# Designing a minibinder for an archaeal fasciclin domain

A surface that mixes greasy side chains with acids, amides and exposed backbone poses a double problem. A binder must cover the hydrophobic parts while supplying partners for the polar groups it strips of water. Here the surface belongs to a fasciclin domain protein from Euryarchaeota, and the binder is a 69-residue miniprotein that meets it with two helices.

Target sequence: MKNIIETILDMGNFNTFVEAVKIASLKDFLTSTGPLTVFVPQDSAFASIDEEELNSLLKNNAKLEETLKFHIVSGKYTISDLIKIAEMKKEEKNKLTTLNGKEVALSPTILCFCANDLETVKLENSTVLMPDISCSNGILHVMDKVLIPK

Starting binder: GESLLSRLSKRELKRLARALIYAEVFVMRVYYSQGDPSEELRRAYREIMEAFSVIDERVIAAIRAKERQ

Folding the sequences together gives this model.
Amino acid sequence: MKNIIETILDMGNFNTFVEAVKIASLKDFLTSTGPLTVFVPQDSAFASIDEEELNSLLKNNAKLEETLKFHIVSGKYTISDLIKIAEMKKEEKNKLTTLNGKEVALSPTILCFCANDLETVKLENSTVLMPDISCSNGILHVMDKVLIPK
Amino acid sequence: GESLLSRLSKRELKRLARALIYAEVFVMRVYYSQGDPSEELRRAYREIMEAFSVIDERVIAAIRAKERQ
Repeated sequence: MKNIIETILDMGNFNTFVEAVKIASLKDFLTSTGPLTVFVPQDSAFASIDEEELNSLLKNNAKLEETLKFHIVSGKYTISDLIKIAEMKKEEKNKLTTLNGKEVALSPTILCFCANDLETVKLENSTVLMPDISCSNGILHVMDKVLIPK
Repeated sequence: GESLLSRLSKRELKRLARALIYAEVFVMRVYYSQGDPSEELRRAYREIMEAFSVIDERVIAAIRAKERQ
């Protein structure tokens, strides 16, 4: 079974995320024992970030590392686990603490793109489009937008 | 010569970028639903994803060009 980095490379079209991981020196961490949950944006998801903002991130390794760690959670969270958290009515309970120490808010949604409706979640304004990709050191979820810490 | 993508507005280009996201996810979900894909299917998947990669690069570049105007 492939680790998170090997899986991302095998799937294709996550080139900007992989480059960012290399710049931030997080490759070794993402190949470590885990378990990790990684929310990976597709290449076209970066179209929603202004070029100036993206260039600023790529030139500032510390800020890039903080941003990438906002896409990583310690532990193994399936889409079923994420939906349960997202459906919690108490404000503090519908959040995950990411690797950079900041919280991301979850909300439930339904994706009607595929032959069968997929119950999924939003992390902030980003939607998990393809969940539950099993890796040797955790689990991968594909997202439609980049998560930016506030 | 002016490319076809340069004729599109920034709004149209962003709509295209979102459509590409969903198309790629659809291809990924179909491919990874196969338990043991044939070598022909693996090769087709790689070709399709490479074509998407080229298109994604061009669409993003066109959006960036509009941002500079």

Nothing here is measured: the structures are predicted, and each effect on binding is a computational judgment of the modelled interface. Mutations are always in the binder, and each mutant is compared with the baseline, the best design up to that point.

## 1. E24Y+V25I

The binder with E24Y+V25I is predicted to bind far less avidly than the baseline. In helix 1, E24 hydrogen-bonds to target N13 and V25 rests against target L129, both loop residues. The larger replacements may crowd these loops, but the mutant cannot be placed reliably enough to tell.

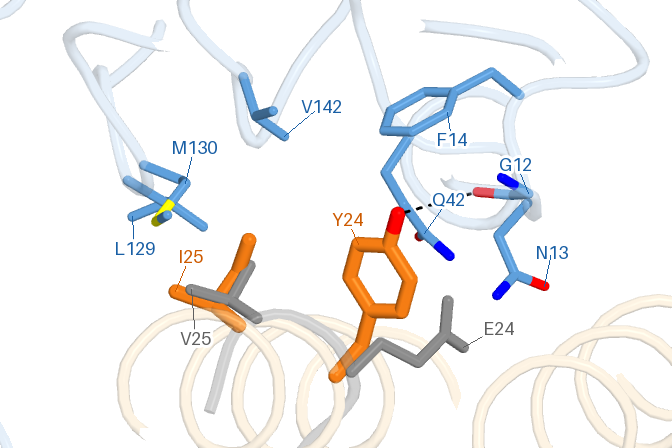
E24Y+V25I near target N13, Q42 and L129, with old side chains gray, new ones orange and target residues blue. These views use one predicted model apiece and draw its polar contacts as dashes; the discussion ignores those that don't recur across predictions.

## 2. I21T+Y45P

I21T+Y45P makes predicted binding much worse. I21 lies against target Q42, S44, A45 and D144, while Y45 in helix 2 hydrogen-bonds to the backbone of target M11. Proline cannot make that bond and tends to disrupt helices, a plausible cause, although the mutant's placement is too uncertain to inspect.

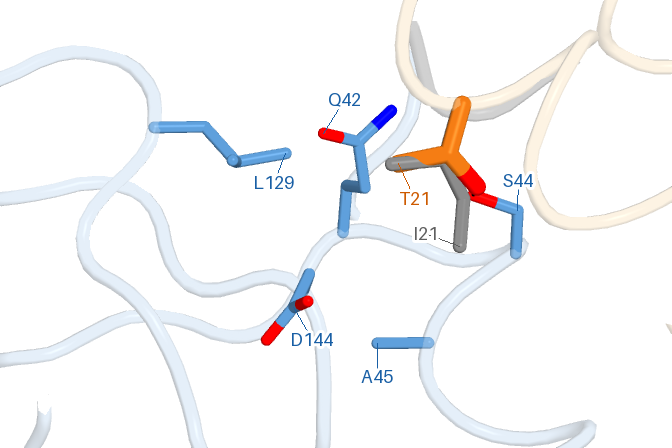
I21T beside target Q42, S44, A45 and D144.

## 3. I21A+S53G

The I21A+S53G variant is expected to bind about as strongly as the baseline, which stays unchanged. A21 only grazes target Q42 and S44, and G53, like the serine before it, only brushes target N13. Isoleucine's bulk therefore seems dispensable, as does the bond from binder D56 to target S44, which also disappears.

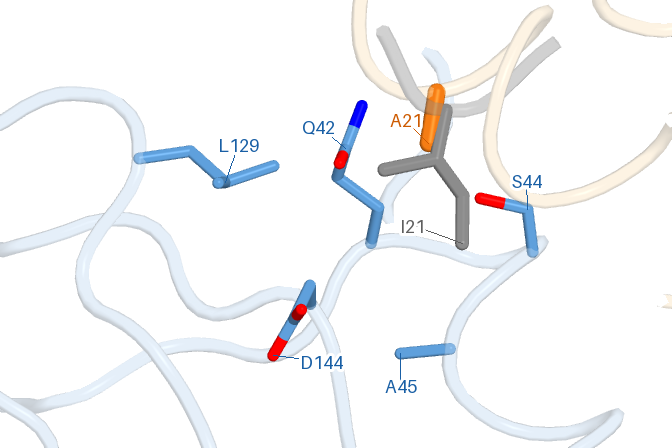
I21A beside target Q42, S44, A45 and D144.

## 4. R29V+R64N

For R29V+R64N, predicted affinity falls sharply. V29 still touches target M130 but cannot replace arginine's hydrogen bond to the backbone of target L129. In helix 2, N64 stays against target E51 but loses the bonds to the backbone of target F46 and I49. Either shortened side chain could be responsible.

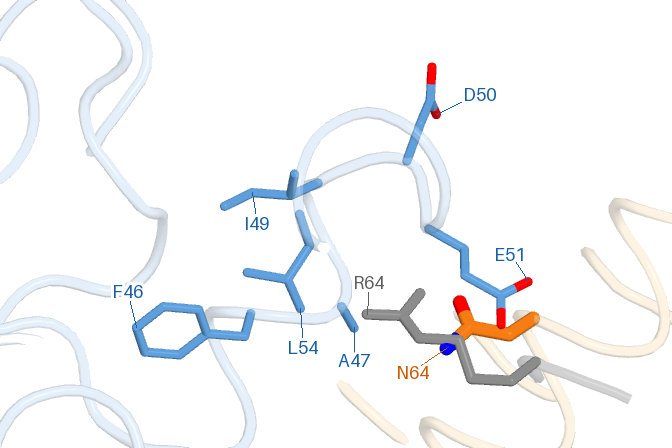
R64N among target F46, I49, E51 and L54.

## 5. I21F+D56N

Relative to the baseline, I21F+D56N greatly lowers predicted affinity. F21 reaches target L129 and M143 but loses the backbone hydrogen bond with target Q42, and N56 no longer bonds to target S44. Mutant 3 tolerates the same losses, so suspicion falls on the ring's bulk, though the two mutations are not separated.

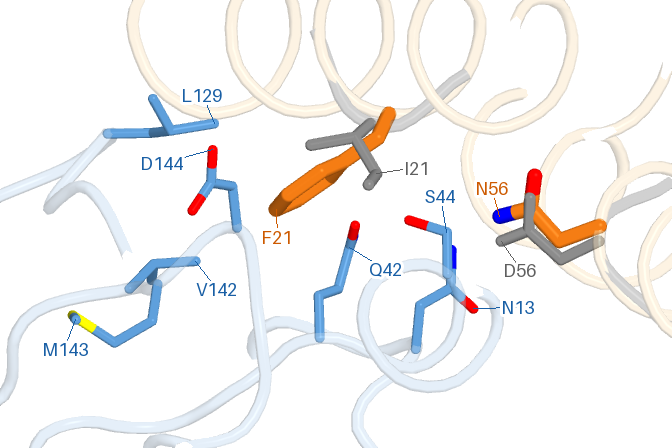
I21F+D56N near target Q42, S44, L129 and M143.

## 6. L20I+R64K

In silico, L20I+R64K looks like a downgrade. Position 20 gives up a faint contact with target S44. K64 keeps the bond to the backbone of target I49 but not F46, and binder I21 loses contact with target Q42 and D144. Preserving the charge at position 64 does not guarantee the same fit.

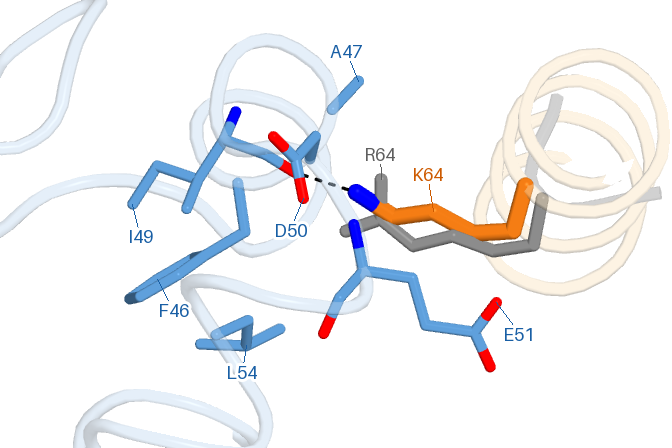
R64K beside target F46, I49 and E51.

## 7. I60K+R64P+E67D

With I60K+R64P+E67D, the binder is expected to bind far less avidly. In the baseline, I60 skims target A47, R64 bonds to target backbone, and E67 bonds to the backbone of target E51. No dependable complex emerges for the mutant, perhaps because proline distorts this end of helix 2.

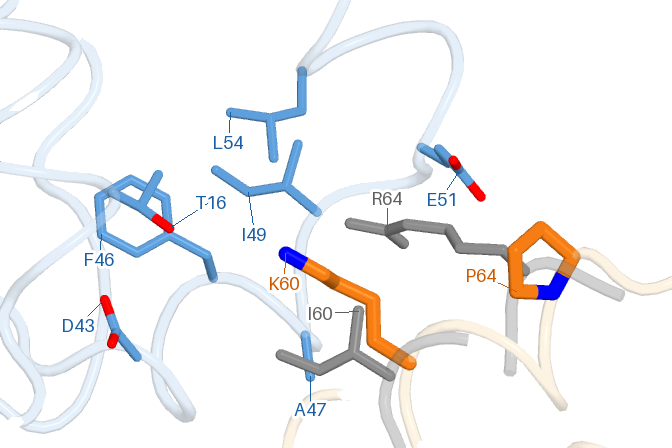
I60K+R64P near target D43, A47, I49 and E51.

## 8. R18K+E24Q+R29K

R18K+E24Q+R29K makes no appreciable difference to predicted binding and is not retained. K18 drops the salt bridge to target D144, while Q24 bonds to target Q42 as well as N13. K29 preserves the bond to the backbone of target L129, suggesting that either long, basic donor can serve there.

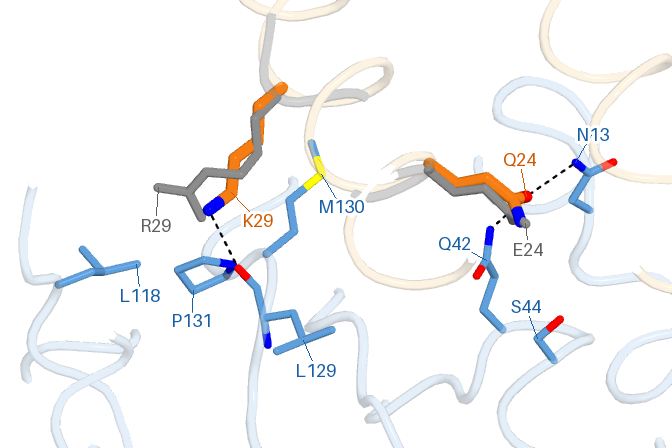
E24Q+R29K with target N13, Q42, L129 and M130.

## 9. L20S+E24V+F26Q

The L20S+E24V+F26Q variant is predicted to bind much less strongly. Valine cannot reproduce the bond from E24 to target N13, and glutamine removes an aromatic partner for F113 on a target strand. L20 has only marginal contact to lose. With no trustworthy mutant structure, the cause remains open.

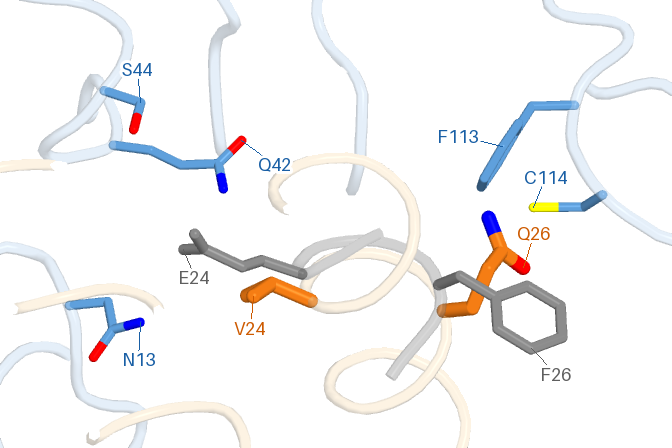
E24V+F26Q laid onto the baseline's pose, near target N13, Q42 and F113.

## 10. Y22W+E67R

For Y22W+E67R, computed affinity worsens greatly. W22 keeps tyrosine's contacts with target F113 and L129 and adds L111. Arginine might seem suited to the acidic target D50 and E51, yet R67 makes no lasting contact, forfeiting glutamate's bond to the E51 backbone. That loss, or a poorly accommodated indole, may explain the result.

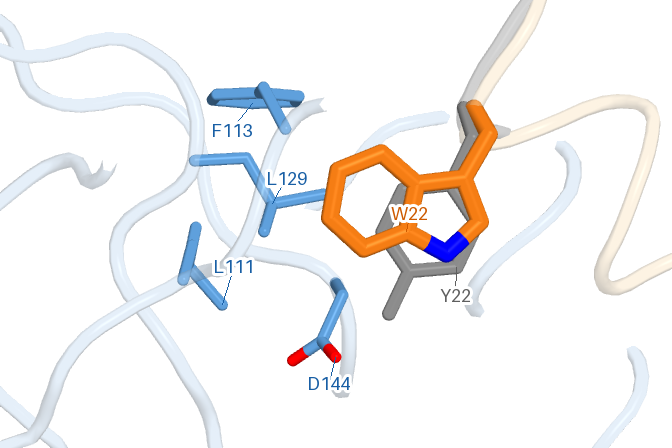
Y22W against target L111, F113 and L129.

## 11. K14L+R68K

K14L+R68K keeps predicted affinity at about baseline, and neither mutation is carried forward. L14 in helix 1 settles against target A47, which lysine only grazes. K68 maintains the salt bridge to target E51, so either positive side chain appears adequate.

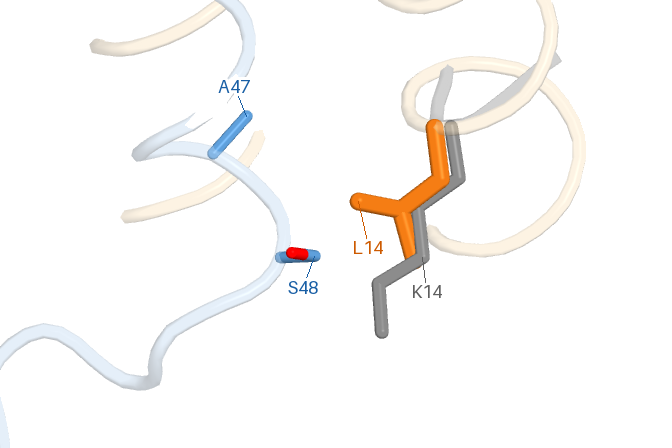
K14L beside target A47 and S48.

## 12. E24Q+M28Y

In silico, E24Q+M28Y looks like an upgrade, and it becomes the baseline. Y28 retains methionine's hydrophobic contacts with target M11, F14 and M130, reaches target Q42, and hydrogen-bonds to the backbone of target G12. Q24 again bonds to target N13 and Q42.

Tyrosine suits such a mixed site, offering a ring for the greasy residues and a hydroxyl for the backbone. Because E24Q also appears in the neutral mutant 8, M28Y is the likelier contributor, but it is not tested alone.

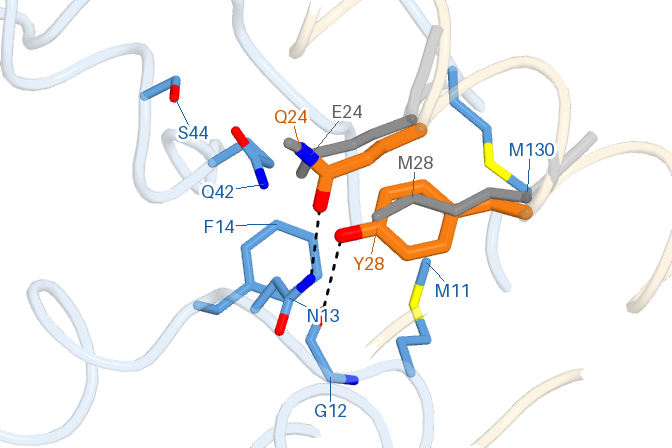
E24Q+M28Y among target M11, G12, N13, F14, Q42 and M130.

## 13. K14L+F26A+G35P

The binder with K14L+F26A+G35P is expected to bind about as avidly as the baseline, which stands. L14 again meets target A47, and binder K10 gains a salt bridge to target D50. F26 has no persistent contact in this baseline, and A26 merely brushes target F113. Position 35 lies in a loop and engages no target residue, which may explain why proline is tolerated.

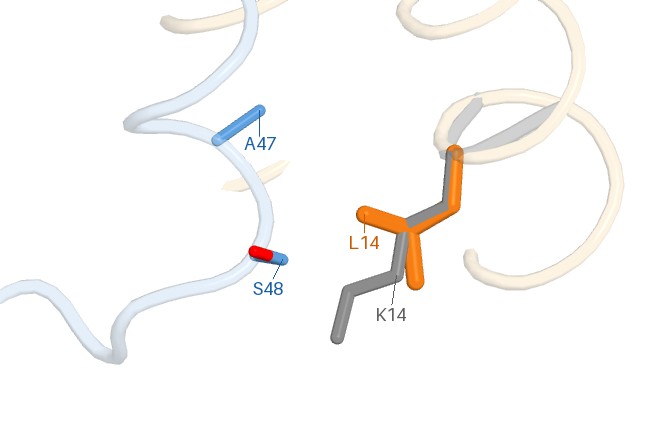
K14L near target A47 and S48.

## 14. Y28M+R29M+E57K

Y28M+R29M+E57K makes predicted binding worse. Both methionines preserve the packing, but M28 loses the bond to target G12 and M29 the bond to target L129. Position 57 makes no lasting contact before or after. The inference is that these backbone hydrogen bonds supply something that hydrophobic contact alone does not.

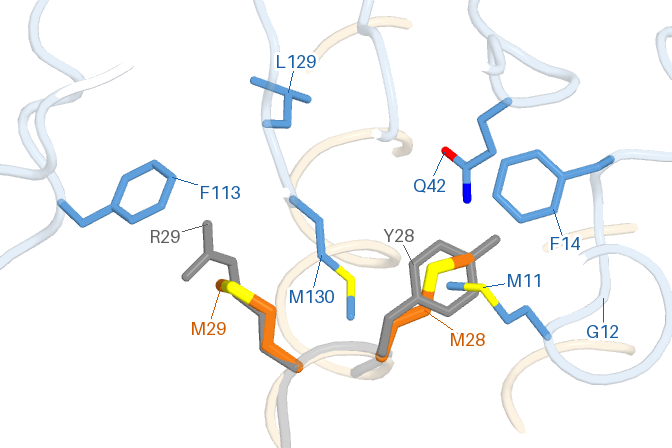
Y28M+R29M with target G12, F14, L129 and M130.

## 15. A17M+R46H+E67L

The A17M+R46H+E67L variant is predicted to bind far less strongly. In the baseline, A17 sits lightly by target S44 and A47, R46 forms a salt bridge and a backbone hydrogen bond with target D10, and E67 bonds to the backbone of target E51. Methionine may crowd its site, and leucine cannot hydrogen-bond through its side chain, but the mutant's position is too uncertain to assign blame.

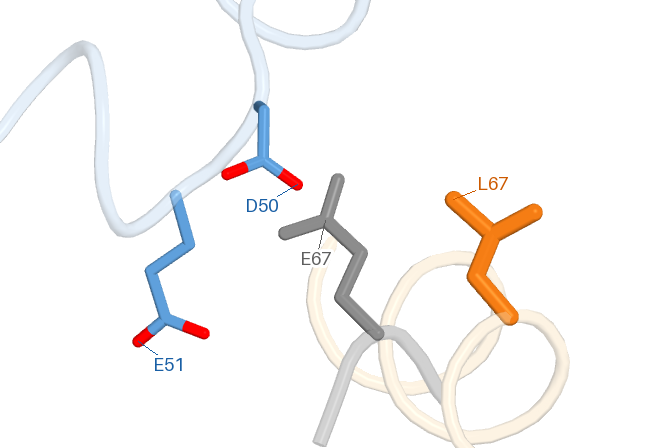
E67L beside target D50 and E51.

## 16. A17N+R46H+R64F

For A17N+R46H+R64F, predicted affinity improves, and all three mutations are kept. N17 gains a hydrogen bond to the backbone of target S44. F64 trades arginine's backbone bonds for packing against E51 and L54 on a target helix. H46 only grazes target D10, so that salt bridge appears expendable, and R46H alone is unlikely to explain mutant 15.

Arginine's bonds at position 64 are evidently not essential either. A ring may cover this patch better than asparagine, lysine or proline, although the gain cannot be assigned to one mutation.

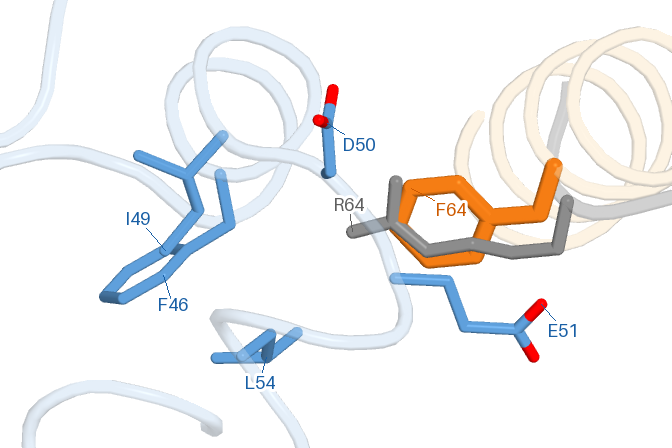
R64F beside target I49, E51 and L54.

## The resulting design

Mutant 16 is the best design overall. It carries A17N+E24Q+M28Y+R46H+R64F, has a confidently modelled interface, and is predicted to bind far better than the starting binder.

Final binder: GESLLSRLSKRELKRLNRALIYAQVFVYRVYYSQGDPSEELRRAYHEIMEAFSVIDERVIAAIFAKERQ

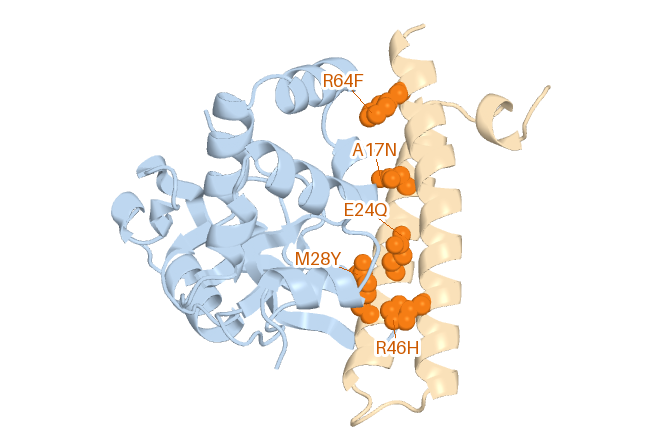
The final complex, with the target pale blue, the binder pale orange and side chains that differ from the start as orange spheres.

## What this target wants

The predictions favor hydrophobic contact combined with hydrogen bonds to exposed target backbone. On binder helix 1, that means tyrosine at 28 against target M11, F14 and M130, bonding to G12, and arginine or lysine at 29 to reach the target L129 backbone. Binder Y22 and V25 cover target F113 and L129. Polar side chains fit at 17, 24 and 32, where asparagine, glutamine and tyrosine meet target S44, N13 and D10, respectively.

On helix 2, the favored design has Y45 bonded to target M11, M49 against target N13, and phenylalanine at 64 against target E51 and L54. Position 68 takes a positive side chain for target E51. Glutamate is the safest choice at 67 despite nearby negative charge, since every mutant replacing it fares much worse.

The predictions disfavor proline in helix 2, a bulky ring at 21, tyrosine or valine at 24, and side chains at 29 that cannot donate a hydrogen bond. Each of these warnings comes from combined mutations, so none is proven for a single position.